# A minibinder against a Vulcanisaeta transcriptional regulator

The target was a transcriptional regulator from Vulcanisaeta, or possibly one domain of it.

Target sequence: MFNELLMGIDEMLRDLSNSDAETRVWRLLYLVRIINYIKRNPGRDFDMHDVIVFDNYLEKLVSFGIIRAVSSAGGVVRYVLAMPLKELENAVVNYVDGLYGPVINGIVRGLQQRGCYLTVYGKGRHVYLMIRCRGGDRETDSNICDFNADMRFCELIVRLLSLKNVITNELAEHLINKAIELRMKISKPSTWRG

Starting binder sequence: GFYELVKNYLEELKKEFKNPEVQKIAEENLEIAKSHRTSQDFEELLIYIFKQLKKILPGNPKLLNLFRNVMKEFQILFEEELRRKKQ

Folding the sequences together gives this model.
């Protein structure tokens, strides 16, 4: 039992490490989406609609023993976590800390300064995740990432901050949804309707 | 490609659901899709469309099945794109 849990996590982490950088980002994001959903919905089963994760990656997680299929109705498979949530979360967070620790630590330090907060801001045709500071004679904005260049990375960062309790889950969801809304607003034709 | 995938999905939604709000959402997002270029843009759009429709048709089996199917097709195109980049 204990050795099987370690083997499943090791396979998952090996799969991530053998992936190219782009694939690794979206697989990590999918893991963080799953962990976040389970934390908010303890004891509940879930499907691809709940977590917005590709079916083939959910099938991979089954093969690693991370999740288990519990029903299939109308072509929709539902899953449950097949190992302790804490072990999965620790493994994923530690892996991402190894990749993006300097970025995360920089954000944490920035948010600890007086008058500084995490926000999403649209400028021109770009939407940025940024630290905004207001509390002195000067206002500063420090871009973390550009949702237009890499939305998956930006979402991953926001969700990691929530998992590490740097921000609330409510704020994380708000920021992600606001970024999507701003990007869709920028994408709409600005034609006048007569 | 990804645009044709999204276009076909939106047309199927209009065919399956006569609800005026679904028709409006599908038409608006078809226009948005014309300005999208990357696989990430189209994935984001598919998720956005689904979230809007879920509010109107919560738990609707046809909606859920259509979304699952389009995401499977998207995944195939996305993985082909990744393979091309590696070669």
């Amino acid at each position: 039992m204990f050795n099987e849990l370690l083997m499943g996590i090791d396979e998952m982490l090996r799969d991530l490490s053998n992936s190219d950088a782009e694939t690794r980002v979206w697989r990590l994001l999918y893991l963080v989406r799953i962990i976040n959903y389970i934390k908010r919905n303890p004891g509940r089963d879930f499907d691809m609609h709940d977590v917005i994760v590709f079916d083939n990656y959910l099938e991979k997680l089954v093969s690693f023993g991370i999740i288990r299929a519990v029903s299939s109705a109308g072509g929709v498979v539902r899953y449950v976590l097949a190992m302790p949530l804490k072990e999965l979360e620790n493994a994923v967070v530690n892996y991402v800390d190894g990749l993006y620790g300097p970025v995360i630590n920089g954000i944490v330090r920035g948010l600890q300064q007086r008058g500084c907060y995490l926000t999403v801001y649209g400028k021109g045709r770009h939407v940025y995740l940024m630290i905004r500071c207001r509390g002195g004679d000067r206002e500063t904005d420090s871009n973390i990432c550009d949702f237009n260049a890499d939305m998956r990375f930006c979402e991953l960062i926001v969700r990691l901050l929530s998992l590490k309790n740097v921000i609330t889950n409510e704020l994380a969801e708000h920021l992600i949804n606001k970024a999507i809304e701003l990007r869709m607003k920028i994408s709409k034709p600005s034609t006048w309707r007569g | 490609g990804f645009y044709e995938l999204v276009k076909n999905y939106l047309e199927e939604l209009k065919k399956e659901f006569k609800n005026p709000e679904v028709q409006k959402i599908a038409e608006e997002n078809l226009e948005i899709a014309k300005s999208h270029r990357t696989s990430q843009d189209f994935e984001e759009l598919l998720i956005y469309i689904f979230k809007q429709l879920k509010k109107i048709l919560p738990g609707n089996p046809k909606l859920l099945n259509l979304f699952r199917n389009v995401m499977k097709e998207f995944q195939i195109l996305f993985e082909e794109e990744l393979r091309r980049k590696k070669q």

All structures and effects described here came from a structural model and remain plausible but untested predictions.

## Around target His49 and Ser187

Trial 1, Leu64→His/Glu79→Val in the binder's helix 4, was predicted to diminish binding sharply. Leu64 had rested against target His49 and made a backbone hydrogen bond to it, while Glu79 had hydrogen-bonded to target Asn56. Valine cannot offer that polar partner, but the variant could not be placed reliably on the target, so the cause remained open. The starting design was kept.

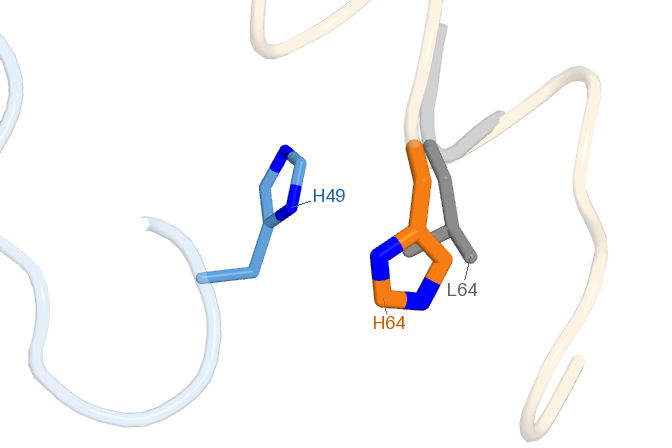
Leu64→His beside target His49, with the old side chain in gray, the new one in orange and target residues in blue. Throughout, dashed lines are the polar contacts of just the one model drawn; the discussion ignores those that don't recur across predictions.

Trial 2, His36→Lys/Leu64→Tyr, gave a better predicted binder. In the loop before helix 3, His36 had only grazed target Met184 and Ser187. The longer, flexible lysine hydrogen-bonded to Ser187, although it brought a positive charge near target Arg183. Tyr64 kept leucine's contacts with His49, and binder Gln40 gained a hydrogen bond to the backbone of target Arg152. The added bonds may have helped, but neither substitution could be credited alone. This became the best design so far.

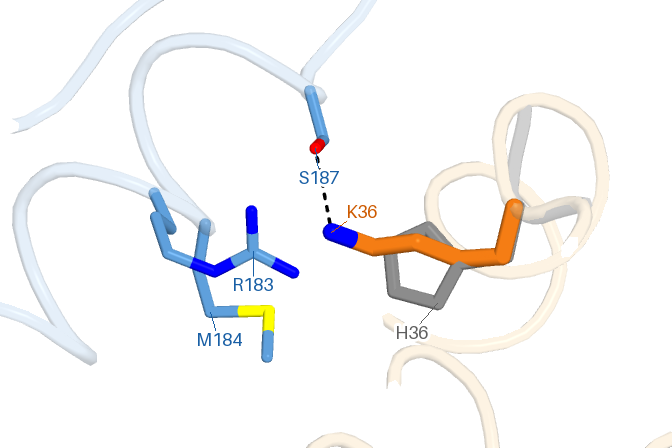
His36→Lys with target Arg183, Met184 and Ser187.

In trial 3, Tyr64→Phe/Phe67→Tyr brought a large predicted loss. Phe64 still lay against target His49 but lacked the backbone hydrogen bond, which leucine had managed without any hydroxyl. Phe67, also in helix 4, had sat on target Met48 and Ile52; as tyrosine it packed against His49 instead, and binder Phe50 left Ile52 too. The added hydroxyl may have suited that nonpolar patch poorly. Both substitutions were dropped.

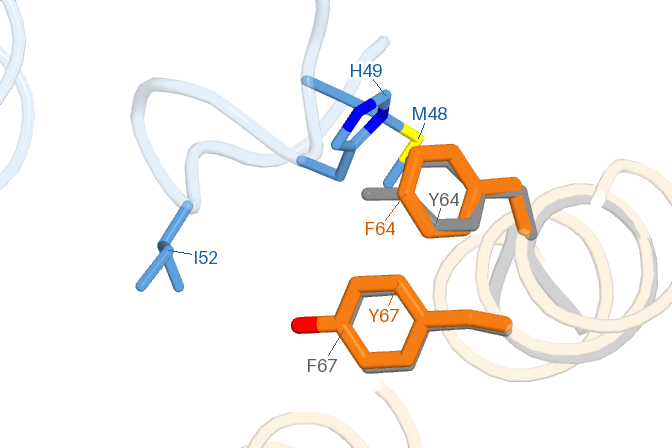
Phe67→Tyr and Tyr64→Phe with target Met48, His49 and Ile52.

## Helix 3, from target Asp150 to Ile52

Trial 4, Tyr9→Phe/Gln40→Glu/Leu82→Arg, was predicted to weaken binding. Position 9, in helix 1, had no lasting target contact in either form. Gln40 had hydrogen-bonded to the backbone of target Met151 and Arg152; glutamate kept only the bond to Arg152 and placed a negative charge near target Asp150. Arg82 turned a glancing helix 4 contact into salt bridges with target Asp20 and Glu22 and a hydrogen bond to Thr23. These apparently could not offset the changes at position 40 and the loss of binder Phe50 and Phe67 from target Ile52. The trial 2 design stayed.

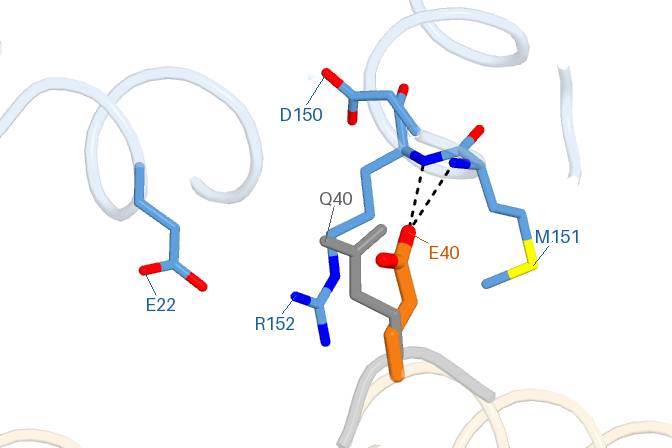
Gln40→Glu with target Glu22, Asp150, Met151 and Arg152.

With Phe50→His/Lys86→Tyr, trial 5 produced a poorer predicted binder. Phe50, in helix 3, had covered target His49 and Ile52, whereas the smaller, more polar histidine only brushed His49. Near the binder's C-terminus, Tyr86 settled against target Asp20, which lysine had scarcely reached. That peripheral contact was probably a poor trade for the phenyl ring's packing, and the pair was discarded.

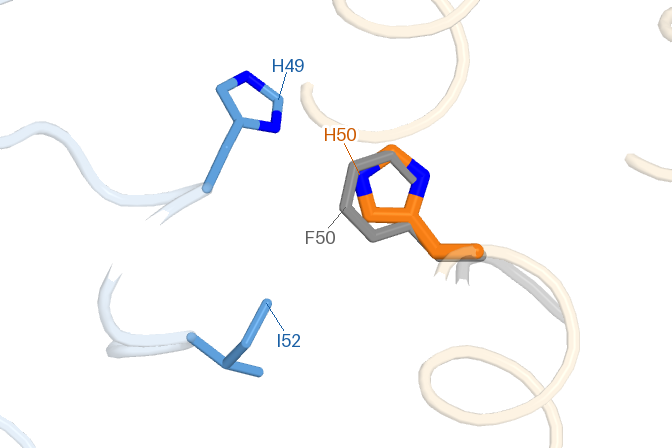
Phe50→His with target His49 and Ile52.

Trial 6, Phe50→Ile/Lys51→His, was expected to be a much weaker binder. Isoleucine was nonpolar, yet it too made only faint contact with target His49, suggesting that the reach of the phenyl ring mattered. His51 hovered near target Ile52 and Asn177, hardly more engaged than lysine had been. New contacts appeared elsewhere along helix 3, but Gln40 lost its hold on target Arg152 and Glu44 left target Met151. Neither substitution was kept.

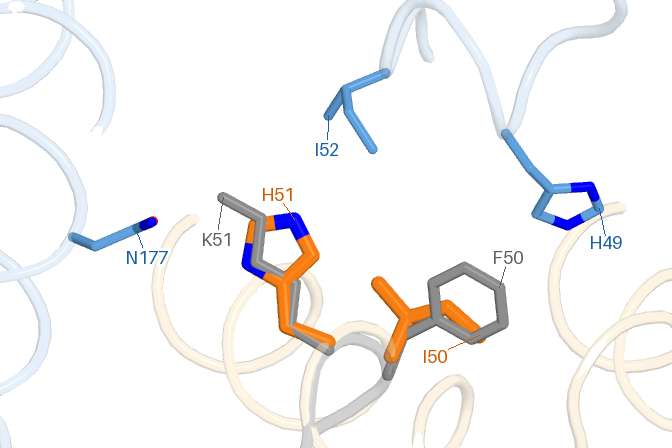
Phe50→Ile and Lys51→His with target His49, Ile52 and Asn177.

## Helix 4 and the neighboring contacts

Trial 7, Lys72→Asp/Gln75→Asp, was predicted to weaken binding greatly. Lys72 had lain just within reach of target Asp55, and Gln75 had packed against target Phe54 and Asn56. Short, acidic side chains here might have been repelled by Asp55 and covered Phe54 less well. No dependable binding arrangement emerged to check that idea, and the pair was set aside.

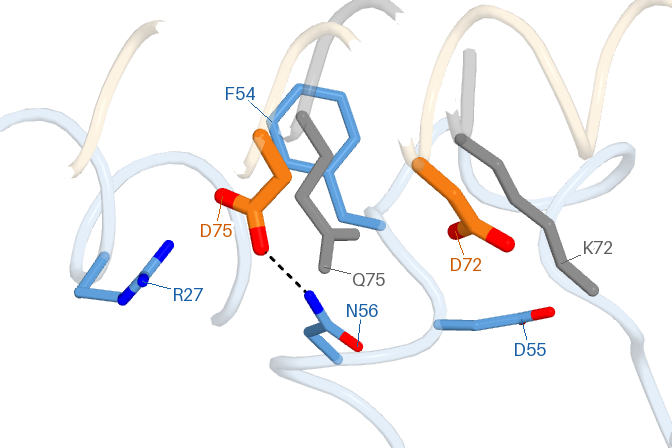
Gln75→Asp and Lys72→Asp with target Arg27, Phe54, Asp55 and Asn56.

A large predicted loss followed Lys36→Val/Gln75→Tyr/Phe78→Trp in trial 8. Valine could not make Lys36's hydrogen bond to target Ser187. The other substitutions enlarged side chains already in contact: Gln75 with target Phe54 and Asn56, and Phe78 with target Trp26, Phe54 and Arg152. Crowding was plausible, but the variant's position on the target was too uncertain to tell. The best design so far was unchanged.

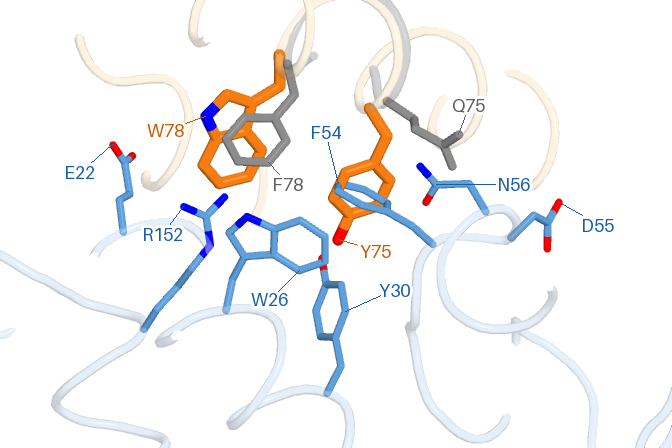
Gln75→Tyr and Phe78→Trp, laid onto the earlier design's pose, with target Glu22, Trp26, Tyr30, Phe54, Asp55, Asn56 and Arg152.

Trial 9, Tyr64→Leu/Glu79→Gln, made a far poorer predicted binder. The restored leucine contacted target His49 just as tyrosine had. Gln79, however, lost glutamate's hydrogen bond to target Asn56 and merely skimmed Trp26 and Asp55, perhaps because a neutral amide is a weaker acceptor than a carboxylate. Helix 3 also lost contacts with target Tyr30, Ile52 and Arg152. The local changes pointed toward position 79 without isolating it, and both substitutions were dropped.

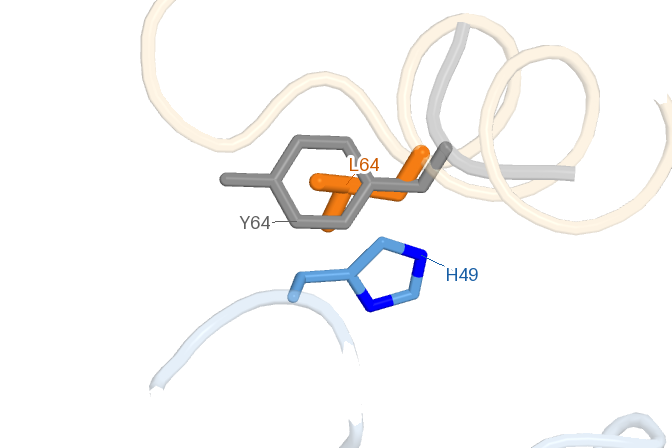
Tyr64→Leu beside target His49.

In trial 10, Lys36→Leu/Lys86→Leu was predicted to diminish binding severely. Leucine at 36 removed the positive charge near target Arg183, but also the ability to form a side-chain hydrogen bond with Ser187. Lys86 had made only marginal contact with target Asp20. The modelled complex was too uncertain to explain the result, and both lysines stayed.

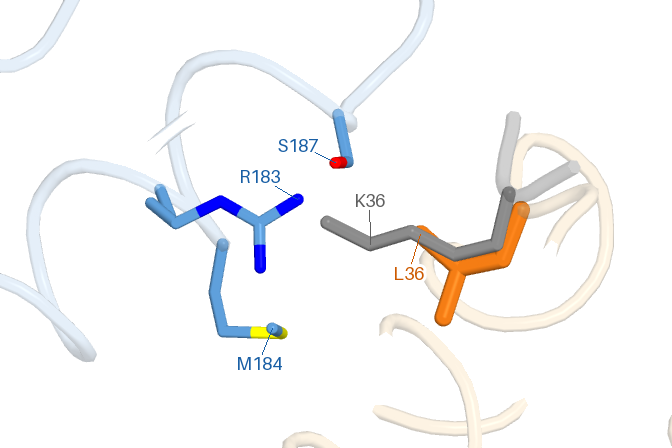
Lys36→Leu with target Arg183, Met184 and Ser187.

Trial 11, Gln40→Ser/Ile47→Leu, was expected to bind far more weakly. Ser40 hydrogen-bonded to target Arg152 but seemed too short to reproduce glutamine's packing and its bonds to the backbone of Met151 and Arg152. Leu47 still met target Ile52, as isoleucine had, yet binder Phe50 and Phe67 both lost that residue. Either end of the helix 3 contact could have been responsible, and the pair was not kept.

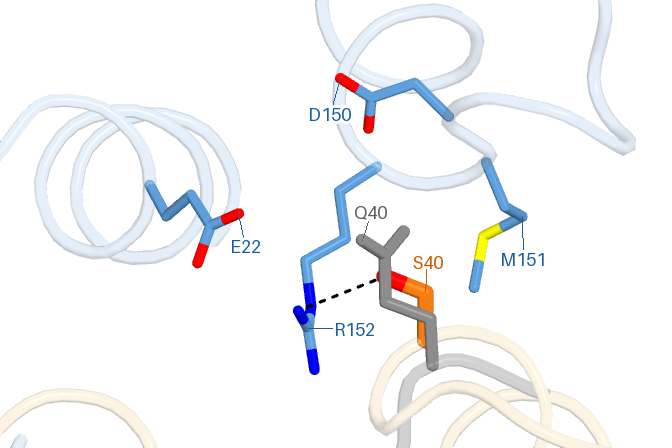
Gln40→Ser with target Glu22, Asp150, Met151 and Arg152.

For trial 12, Glu28→Ile/Phe74→Trp/Gln75→Ile, the predicted loss was large. Glu28, in helix 2, had only approached target Lys188, while Phe74 and Gln75 had both leaned on target Phe54. A bulkier ring beside a branched, nonpolar residue may have fitted badly there, though no trustworthy complex was obtained to show it. The trial 2 design remained the best so far.

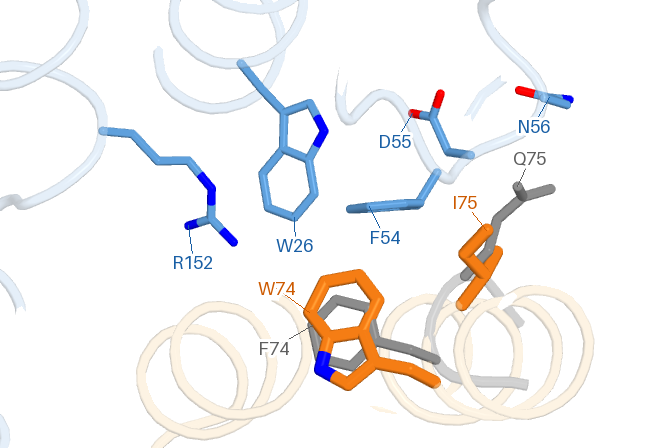
Gln75→Ile and Phe74→Trp with target Trp26, Phe54, Asp55, Asn56 and Arg152.

## Between target Met151 and Ile180

Trial 13, Asn19→Asp/Glu21→Lys/Glu44→Tyr, was predicted to boost binding greatly. Positions 19 and 21, in a loop and helix 2, made no persistent target contact before or after. In helix 3, Glu44 had formed a salt bridge with target Arg183 while lying against the nonpolar Met151, Ile180 and Met184. Tyr44 gave up that bridge, packed against target Met151, Arg152 and Ile180, and hydrogen-bonded to target Arg33 and Glu155. A ring with a polar tip seemed well matched to this partly greasy, partly charged site.

Nearby, binder Gln40 gained a hydrogen bond to target Asp150, and Lys36 switched from Ser187 to the backbone of target Met184 and Ile186. Phe50's contact with target Ile52 and Tyr64's backbone bond were lost. Tyr44 was the likeliest source of the gain, although it was not tried alone. All three substitutions were carried forward.

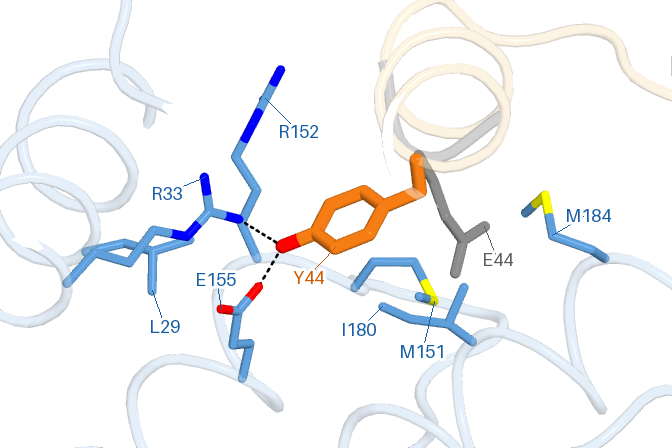
Glu44→Tyr with target Leu29, Arg33, Met151, Arg152, Glu155, Ile180 and Met184.

Against that design, Lys36→Phe/Tyr44→Phe in trial 14 was predicted to weaken binding considerably. Phe44 still packed against target Met151 and Ile180, and now Arg183 and Met184, but without a hydroxyl it could not bond to Arg33 or Glu155. Phe36 rested on target Ser187, giving up lysine's bonds to the target backbone. Binder helix 2 picked up contacts with target Trp192, which apparently did not make up for the polar ones lost. Neither phenylalanine was retained.

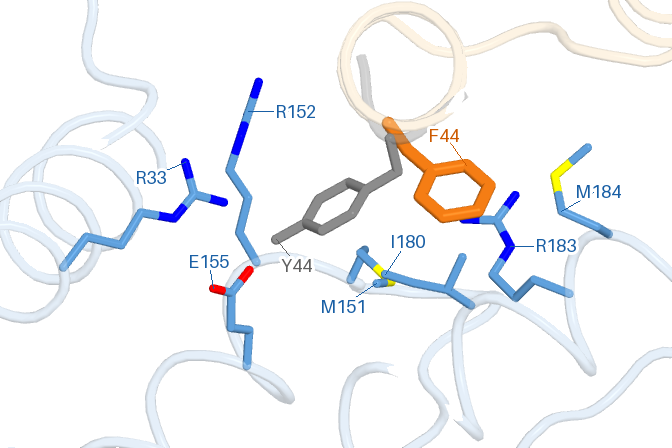
Tyr44→Phe with target Arg33, Met151, Arg152, Glu155, Ile180, Arg183 and Met184.

Trial 15, Tyr44→Trp/Leu45→Met, yielded a much poorer predicted binder. Trp44 spread across target Phe147, Met151, Ala179, Ile180 and Arg183 but lacked tyrosine's bonds to Arg33 and Glu155. Met45 lay on target Met184, as leucine had. Binder Gln40 also lost its bond to target Asp150, and Lys51 its bond to target Asn177. As with phenylalanine, nonpolar contact seemed unable to replace the hydroxyl, and the pair was dropped.

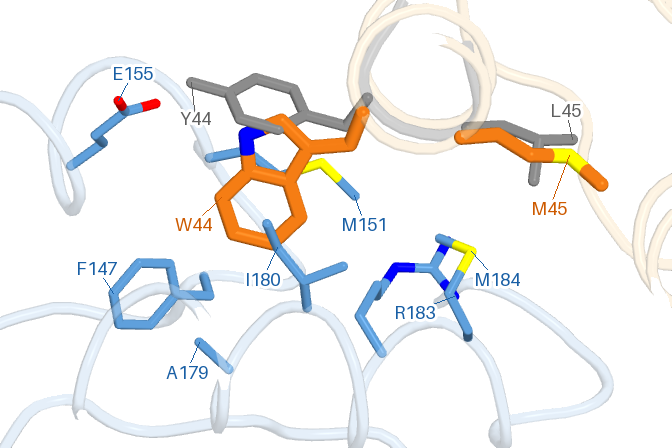
Tyr44→Trp and Leu45→Met with target Phe147, Met151, Glu155, Ala179, Ile180, Arg183 and Met184.

## The interface as a whole

The best design overall came from trial 13 and carried Asn19→Asp/Glu21→Lys/His36→Lys/Glu44→Tyr/Leu64→Tyr. It was expected to be a far stronger binder than the start, and its interface was modelled with confidence.

Final binder sequence: GFYELVKNYLEELKKEFKDPKVQKIAEENLEIAKSKRTSQDFEYLLIYIFKQLKKILPGNPKLYNLFRNVMKEFQILFEEELRRKKQ

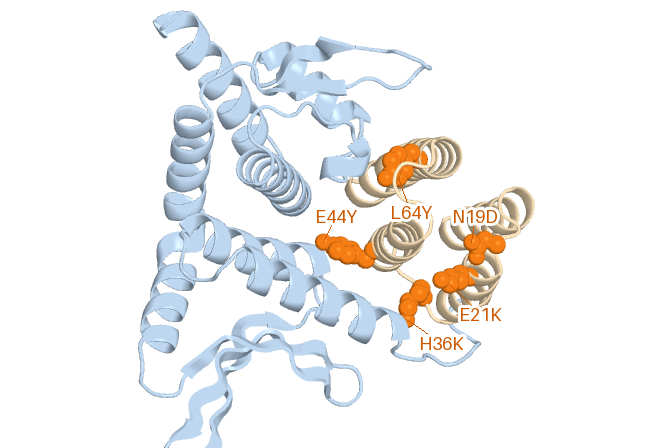
The whole final complex, with the target in pale blue, the binder in pale orange and the side chains that differ from the start as orange spheres.

Binder helices 3 and 4 carried most of the interface, though the grouped substitutions left each position's preference an inference. In helix 3, the predictions favored tyrosine at 44, with its ring on target Met151 and Ile180 and its hydroxyl available to Arg33 and Glu155. They also favored a long, neutral amide at 40 for target Asp150 through Arg152, and lysine in the preceding loop at 36. Binder Asp41 and Glu43 paired with target Arg183 and Arg152, while Leu45 and Tyr48 covered target Met184.

Further along, the predictions favored large nonpolar or aromatic side chains: Ile47 on target Ile52, Phe50, Tyr64 and Phe67 around target His49, and Met71, Phe74 and Phe78 on target Phe54. Binder Gln75 and Glu79 supplied hydrogen bonds to target Asn56.

The predictions argued against nonpolar residues at 36, an acidic or short residue at 40, rings without the hydroxyl at 44, smaller residues at 50, and losing the carboxylate at 79. Variants that added negative charge near target Asp55 or bulk around target Phe54 were also disfavored.